Biochemist: The target is an Immunity protein 63 domain-containing protein from Gordonia: MTSGADDQLDPEMRSRIADLAATMSAEPSDVPRLGHILDDATPSCVRDSDGVWHLIIRERGTVMFDRQSSDPEEFLSWVAVAIAEAASYRLHSPGAPDYLRRIWAEQYRMLTAADPGWARTWLERTRKRLVDQGADDRELAQLPGGHHG

The starting minibinder is: MRELLEEAIRLIREGKIPDALEVLGFAPMEIEAIDRFLKRATPDKREFFKDILLRNVEEFYNSLTPETNEEDYEEFRRKLMRRLATYMLFVL

Predicted structure:
Amino acid sequence: MTSGADDQLDPEMRSRIADLAATMSAEPSDVPRLGHILDDATPSCVRDSDGVWHLIIRERGTVMFDRQSSDPEEFLSWVAVAIAEAASYRLHSPGAPDYLRRIWAEQYRMLTAADPGWARTWLERTRKRLVDQGADDRELAQLPGGHHG
Amino acid sequence: MRELLEEAIRLIREGKIPDALEVLGFAPMEIEAIDRFLKRATPDKREFFKDILLRNVEEFYNSLTPETNEEDYEEFRRKLMRRLATYMLFVL
Repeated sequence: MTSGADDQLDPEMRSRIADLAATMSAEPSDVPRLGHILDDATPSCVRDSDGVWHLIIRERGTVMFDRQSSDPEEFLSWVAVAIAEAASYRLHSPGAPDYLRRIWAEQYRMLTAADPGWARTWLERTRKRLVDQGADDRELAQLPGGHHG
Repeated sequence: MRELLEEAIRLIREGKIPDALEVLGFAPMEIEAIDRFLKRATPDKREFFKDILLRNVEEFYNSLTPETNEEDYEEFRRKLMRRLATYMLFVL
């Protein structure tokens, strides 16, 4: 235990994230940095002095993304998404013709292993975000479970 | 590899992002997805995306050695897409 160098995350959440990553069959490099905010756009997990967990992305001194929760299950669901994304992009080539399908299938599979409810929520939110961003039917068809006609 | 990266950098600086991604070997559907995202983004978010893309390509270009191989290039592309996706999904 090297508590002095990485102590901005409570031991219980650190242990839960480790268990989550194991359940998802993730590599260590897929997991956000724990207890310390990296300044290179790598997602990081910290808990502030008020007991709030942060999933944060900072680059060159600018906080680009900071999602906060006092609910450990909610926070873990966000960490699971970050892990699944990192793993999927590590495993698949962006030059492949079915790249998006492979990426999203991988993320959905990993999230389902963690919690099927989290996977379904991720899918619903991802579909909505893509529609809001103007994705066409060809792109949307790459999502898992293509029930949308 | 060096000439391909130099061309990509030139295209990015000219604002020709889809062309740069094509030179970098990204799949057409992925290029179209990124292009649609950028067309709906605000001007400042488009400029930020261009800057992120440019910095990452320049970093790899400047790291080239005679030993740099196709697996290194493939790893660069995977990491680049991870970084761009993080911005497209969480930040932008």

Structural biologist: All structures and effects on binding here are computed predictions, with nothing measured at the bench.

Biochemist: What happens when the binder takes R40Y and Y87R together?

Structural biologist: Binder R40 hydrogen bonds to the backbone of target Q133, while binder Y87 rests against target A41 and M64 and hydrogen bonds to E59. The pair is predicted to diminish binding sharply. No reliable bound structure emerges, and neither substitution can be blamed alone.

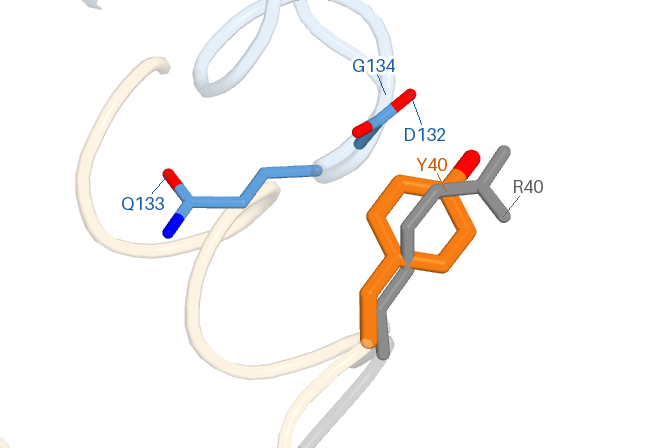
R40Y is overlaid on the starting pose near target D132, Q133 and G134, with the old side chain gray, the new one orange and target residues blue. Throughout, dashed lines are the polar contacts of just the one model drawn; the text counts only contacts that most of the models share.

Biochemist: What about R77V with F90M?

Structural biologist: Both sit in the binder's fifth helix, where R77 touches target P94 and F90 meets target F65 and E85. Predicted binding is greatly diminished. The binder has no convincing placement, so the cause stays unclear, and the start remains the current lead.

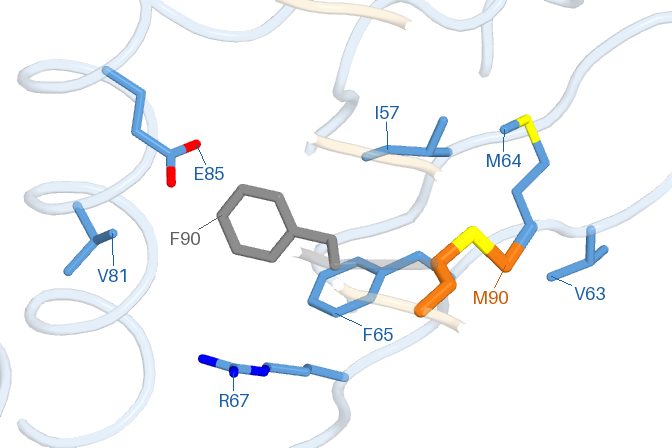
F90M is shown among target I57, M64, F65 and E85.

Biochemist: How does A27T fare?

Structural biologist: This binder loop alanine lies against target G95 and shares a backbone hydrogen bond with target P94. Threonine is predicted to leave binding about the same. It still touches G95, but the hydrogen bond goes, as does the one from binder R40 to target Q133, suggesting that neither bond is essential.

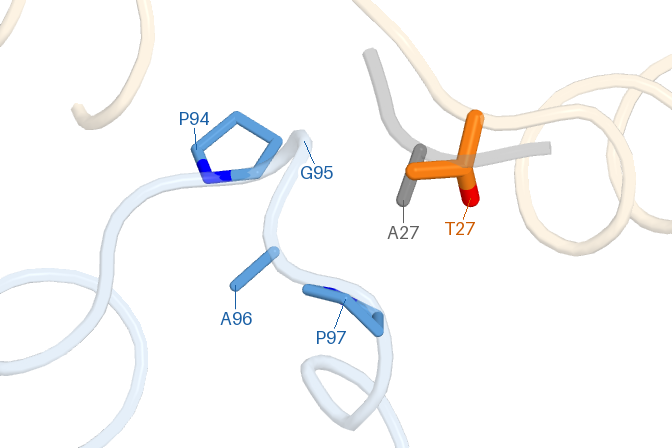
A27T appears beside target P94, G95, A96 and P97.

Biochemist: And A27Y combined with M81L?

Structural biologist: Besides that alanine, this replaces binder M81, which nestles among target Y89, P94 and Y99. The design is expected to diminish binding severely and yields no trustworthy pose. Tyrosine might crowd the target loop, or branched leucine might fit poorly, but their effects cannot be separated.

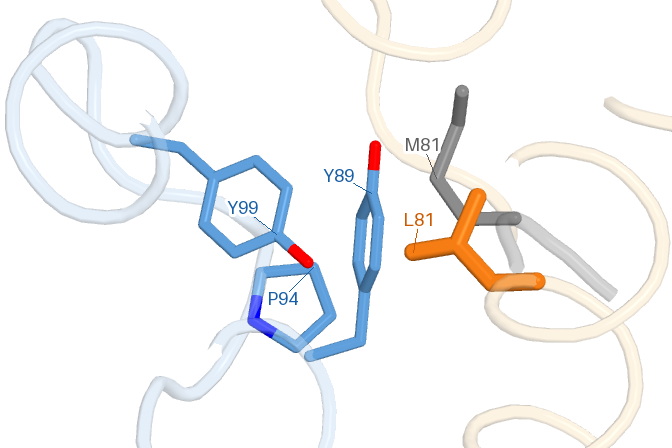
M81L is drawn with target Y89, P94 and Y99.

Biochemist: What does M81Q do alone?

Structural biologist: It replaces the same methionine, which reaches from the fifth helix to those target rings, and is predicted to diminish binding greatly. Glutamine keeps these neighbors and even hydrogen bonds to target Y99, yet binder F26, E74 and R78 lose contacts with target P94, S93 and H92, respectively. A hydrogen bond probably cannot repay the cost of burying a polar amide in this hydrophobic spot.

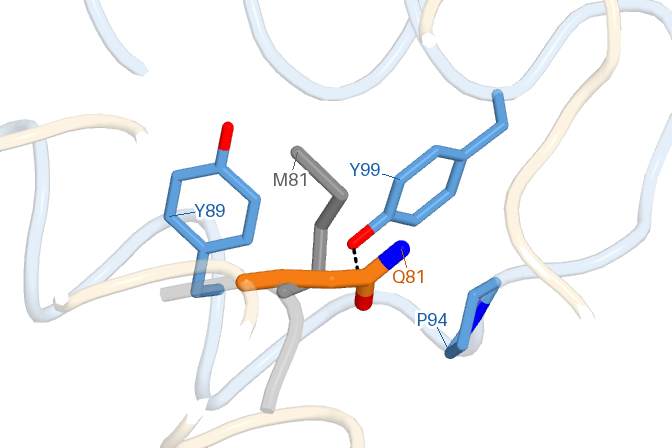
M81Q sits among target Y89, P94 and Y99.

Biochemist: What about R78Y, a turn away?

Structural biologist: Binder R78 leans on target R90 and H92 and hydrogen bonds to the R90 backbone. Tyrosine there strongly diminishes predicted binding. There is no dependable complex to inspect, but a rigid ring may be unable to reach that backbone as flexible arginine does.

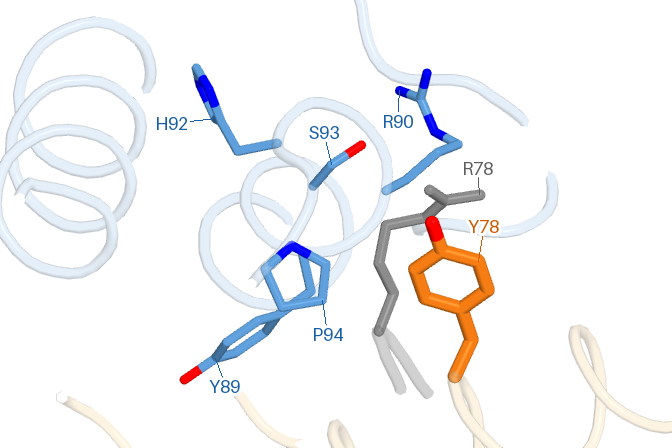
R78Y is shown near target Y89, R90, H92 and S93.

Biochemist: And its neighbor, with R77Q?

Structural biologist: Binder R77 rests on target P94. Glutamine is predicted to boost binding, making this design the current lead. The proline contact stays, binder R40 moves its hydrogen bond from the backbone of target Q133 to D132, and binder E74 loses its bond to target S93. These shifts don't clearly explain the gain.

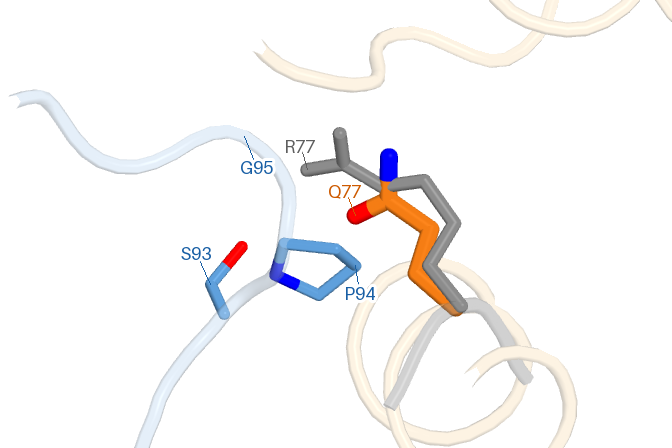
R77Q appears alongside target S93, P94 and G95.

Biochemist: With Q77 carried forward, what does R36M do?

Structural biologist: From the binder's third helix, R36 forms a salt bridge with target E139, hydrogen bonds to the Q133 backbone and touches G134 and A135. The substitution is predicted to diminish binding. Methionine retains only target G134, and binder R40 loses its bond to target D132. This acidic region likely favors a positive hydrogen bond donor, so arginine stays.

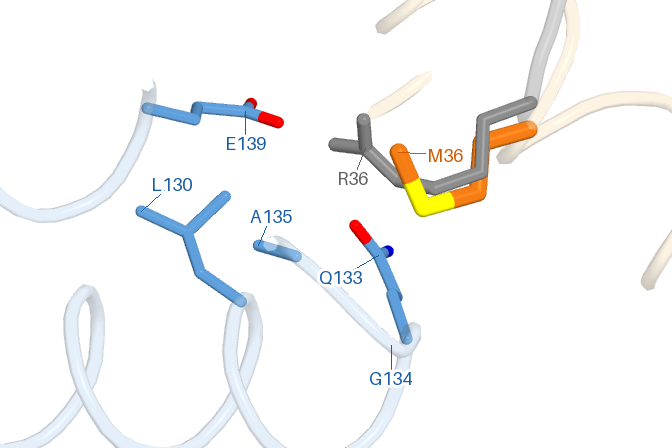
R36M is drawn with target Q133, G134, A135 and E139.

Biochemist: How about F90A?

Structural biologist: In the current lead, binder F90 contacts target I57, F65 and E85. Alanine boosts predicted binding and is carried forward. It touches only F65, but binder D51 gains a salt bridge with target R60, and binder L92 reaches target R129. Meanwhile, binder M81 leaves target Y89, and binder V91 leaves target M64. Removing the bulky ring may let the binder settle more comfortably. The earlier methionine came with another substitution, so it says little about size here.

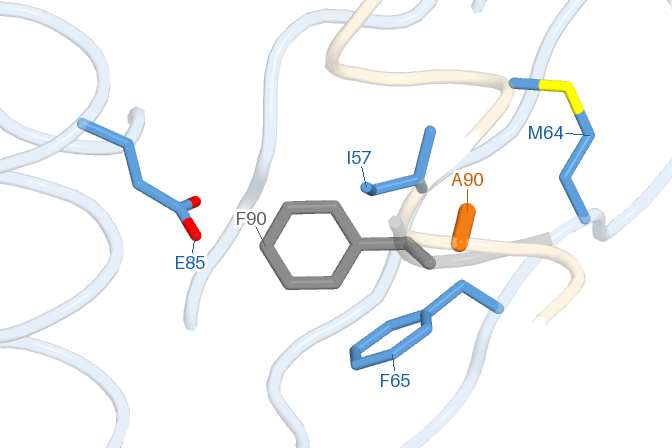
F90A is shown beside target I57, M64, F65 and E85.

Biochemist: What comes of F26Y together with Q77Y?

Structural biologist: Both binder residues lie against target P94, and replacing them is predicted to diminish binding. Binder Y26 holds that contact, whereas Y77 only grazes the proline. The salt bridge to target R60 also disappears, although hydrogen bonds form elsewhere. A poorer fit around P94 is plausible, but either tyrosine could be responsible, and neither is kept.

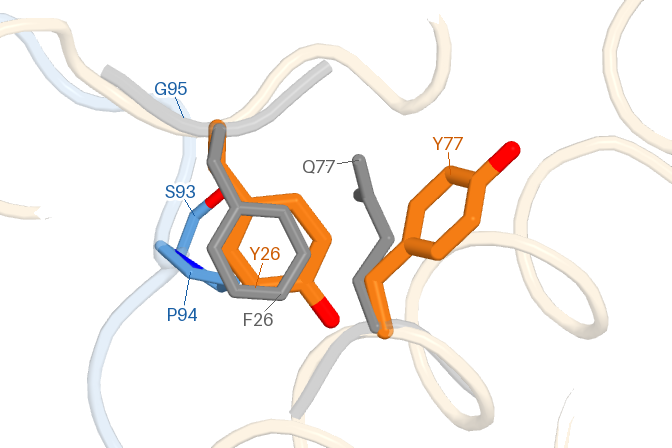
F26Y and Q77Y appear near target S93, P94 and G95.

Biochemist: And F48R, in the fourth helix?

Structural biologist: Binder F48 sits against target M64. Binding is expected to hold about steady. The arginine forms a salt bridge with target E59 and hydrogen bonds to its backbone, but binder R83 loses its own bridge to E59, and binder D51 parts from target R60. Gains and losses seem to cancel, and the current lead keeps F48.

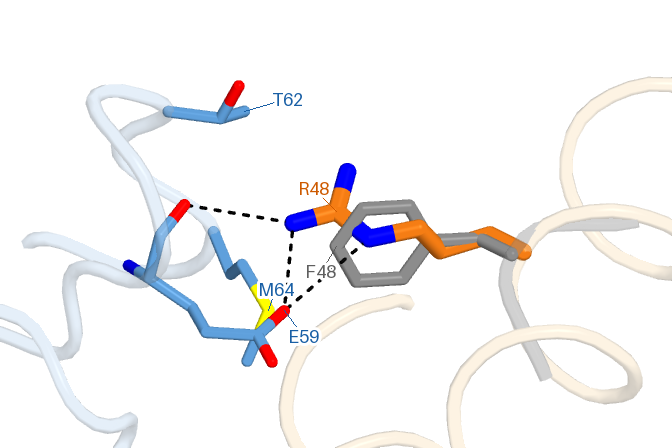
F48R is drawn with target E59, T62 and M64.

Biochemist: What happens with E30V and L92D?

Structural biologist: Binder E30, in the third helix, touches target Y99, and the binder's terminal L92 touches target R129. Together the substitutions are predicted to boost binding, and both enter the current lead. Valine keeps the Y99 contact, while aspartate hydrogen bonds to target Q133. A nonpolar group may suit the aromatic ring better, and a polar one may suit the chain end, but the credit cannot be divided.

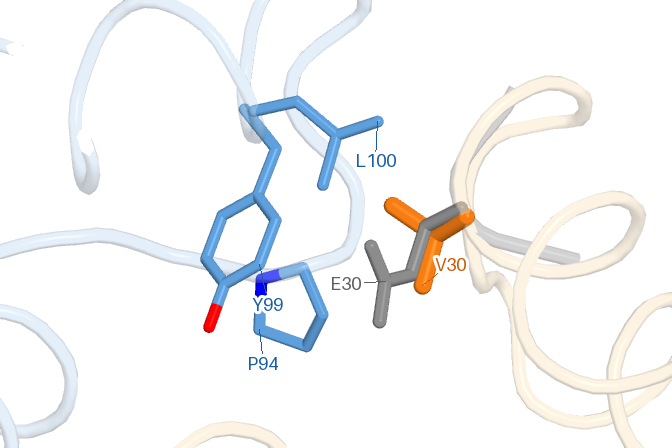
E30V is shown near target P94, Y99 and L100.

Biochemist: How does F48V with R82K compare?

Structural biologist: Binder F48 meets target M64, and binder R82 lies along target A86 and Y89. Predicted binding is essentially unchanged, so the current lead stands. Valine makes no lasting contact with the target, and lysine keeps only Y89, which suggests that the lost contacts contribute little.

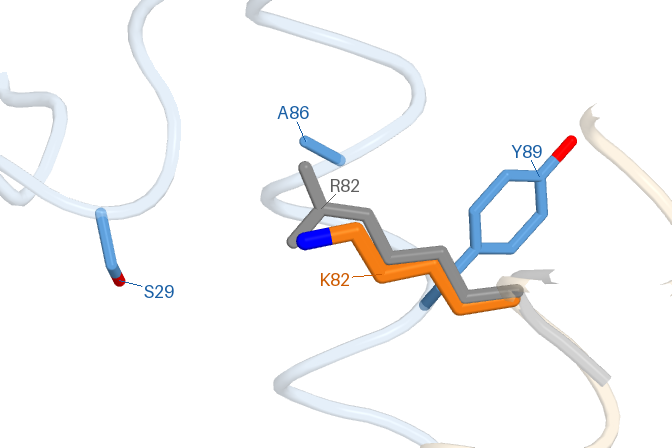
R82K appears with target S29, A86 and Y89.

Biochemist: What about R55H?

Structural biologist: Binder R55, in the fourth helix, lies against target R60, putting positive charges close together. Histidine is predicted to make little difference and is not adopted. It has no stable target partner, and binder D51 loses its bridge to R60, perhaps offsetting any relief from repulsion.

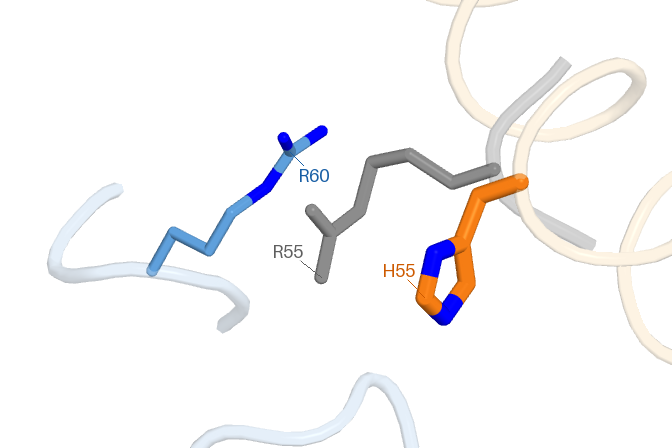
R55H is shown beside target R60.

Biochemist: And D92T?

Structural biologist: Binder D92 hydrogen bonds to target Q133. With threonine, modelled binding stays level. It rests against target R129 and Q133 without that bond, so neither the bond nor the negative charge appears necessary. The current lead retains aspartate.

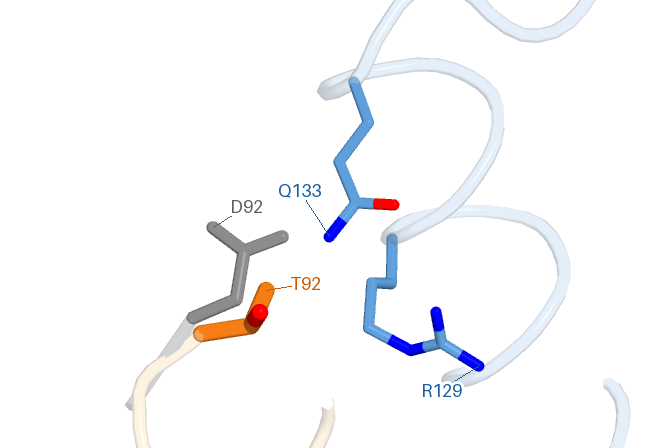
D92T is drawn with target R129 and Q133.

Biochemist: What does V30L do?

Structural biologist: Binder V30 contacts target Y99, and leucine is predicted to bind about equally well. It keeps Y99 and also reaches target P94, without evident benefit. The site seems to accept either size of hydrophobic side chain, and valine stays.

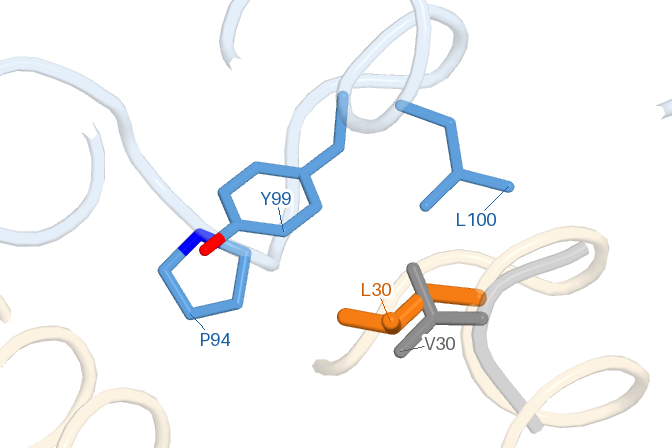
V30L appears among target P94, Y99 and L100.

Biochemist: Which design is best overall?

Structural biologist: The one carrying E30V, R77Q, F90A and L92D. Together they are predicted to boost binding greatly over the start, with a confidently modelled interface. Its sequence is: MRELLEEAIRLIREGKIPDALEVLGFAPMVIEAIDRFLKRATPDKREFFKDILLRNVEEFYNSLTPETNEEDYEEFQRKLMRRLATYMLAVD

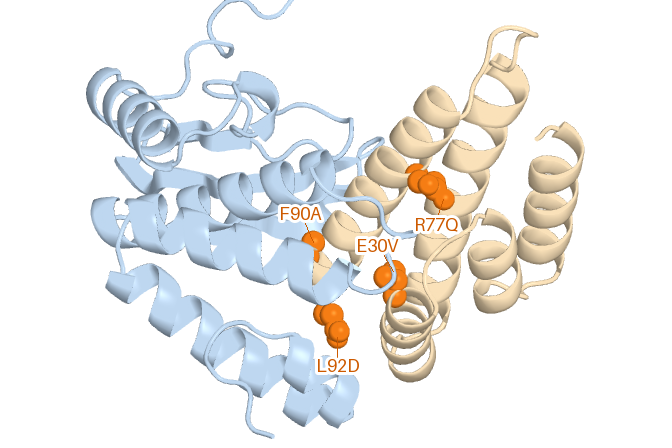
The whole final complex shows the target in pale blue and the binder in pale orange, with side chains that differ from the start as orange spheres.

Biochemist: So what does this target want from a binder?

Structural biologist: The predictions favor nonpolar packing around target P94 and Y99, especially from methionine at binder position 81, alongside F26 and valine or leucine at 30. They favor arginine at binder 78, for the backbone of target R90, and at binder 36, for target E139. Glutamine is preferred to arginine at binder 77, and small alanine to phenylalanine at binder 90, facing target F65. Binder positions 48, 55 and 92 look more forgiving.

In the binder, the predictions argue against a polar amide at 81, tyrosine at 78 and a nonpolar replacement at 36. The pairs R40Y with Y87R, R77V with F90M, A27Y with M81L, and F26Y with Q77Y are also disfavored, though no member is judged alone. An added hydrogen bond or salt bridge need not boost predicted binding, particularly when other contacts give way.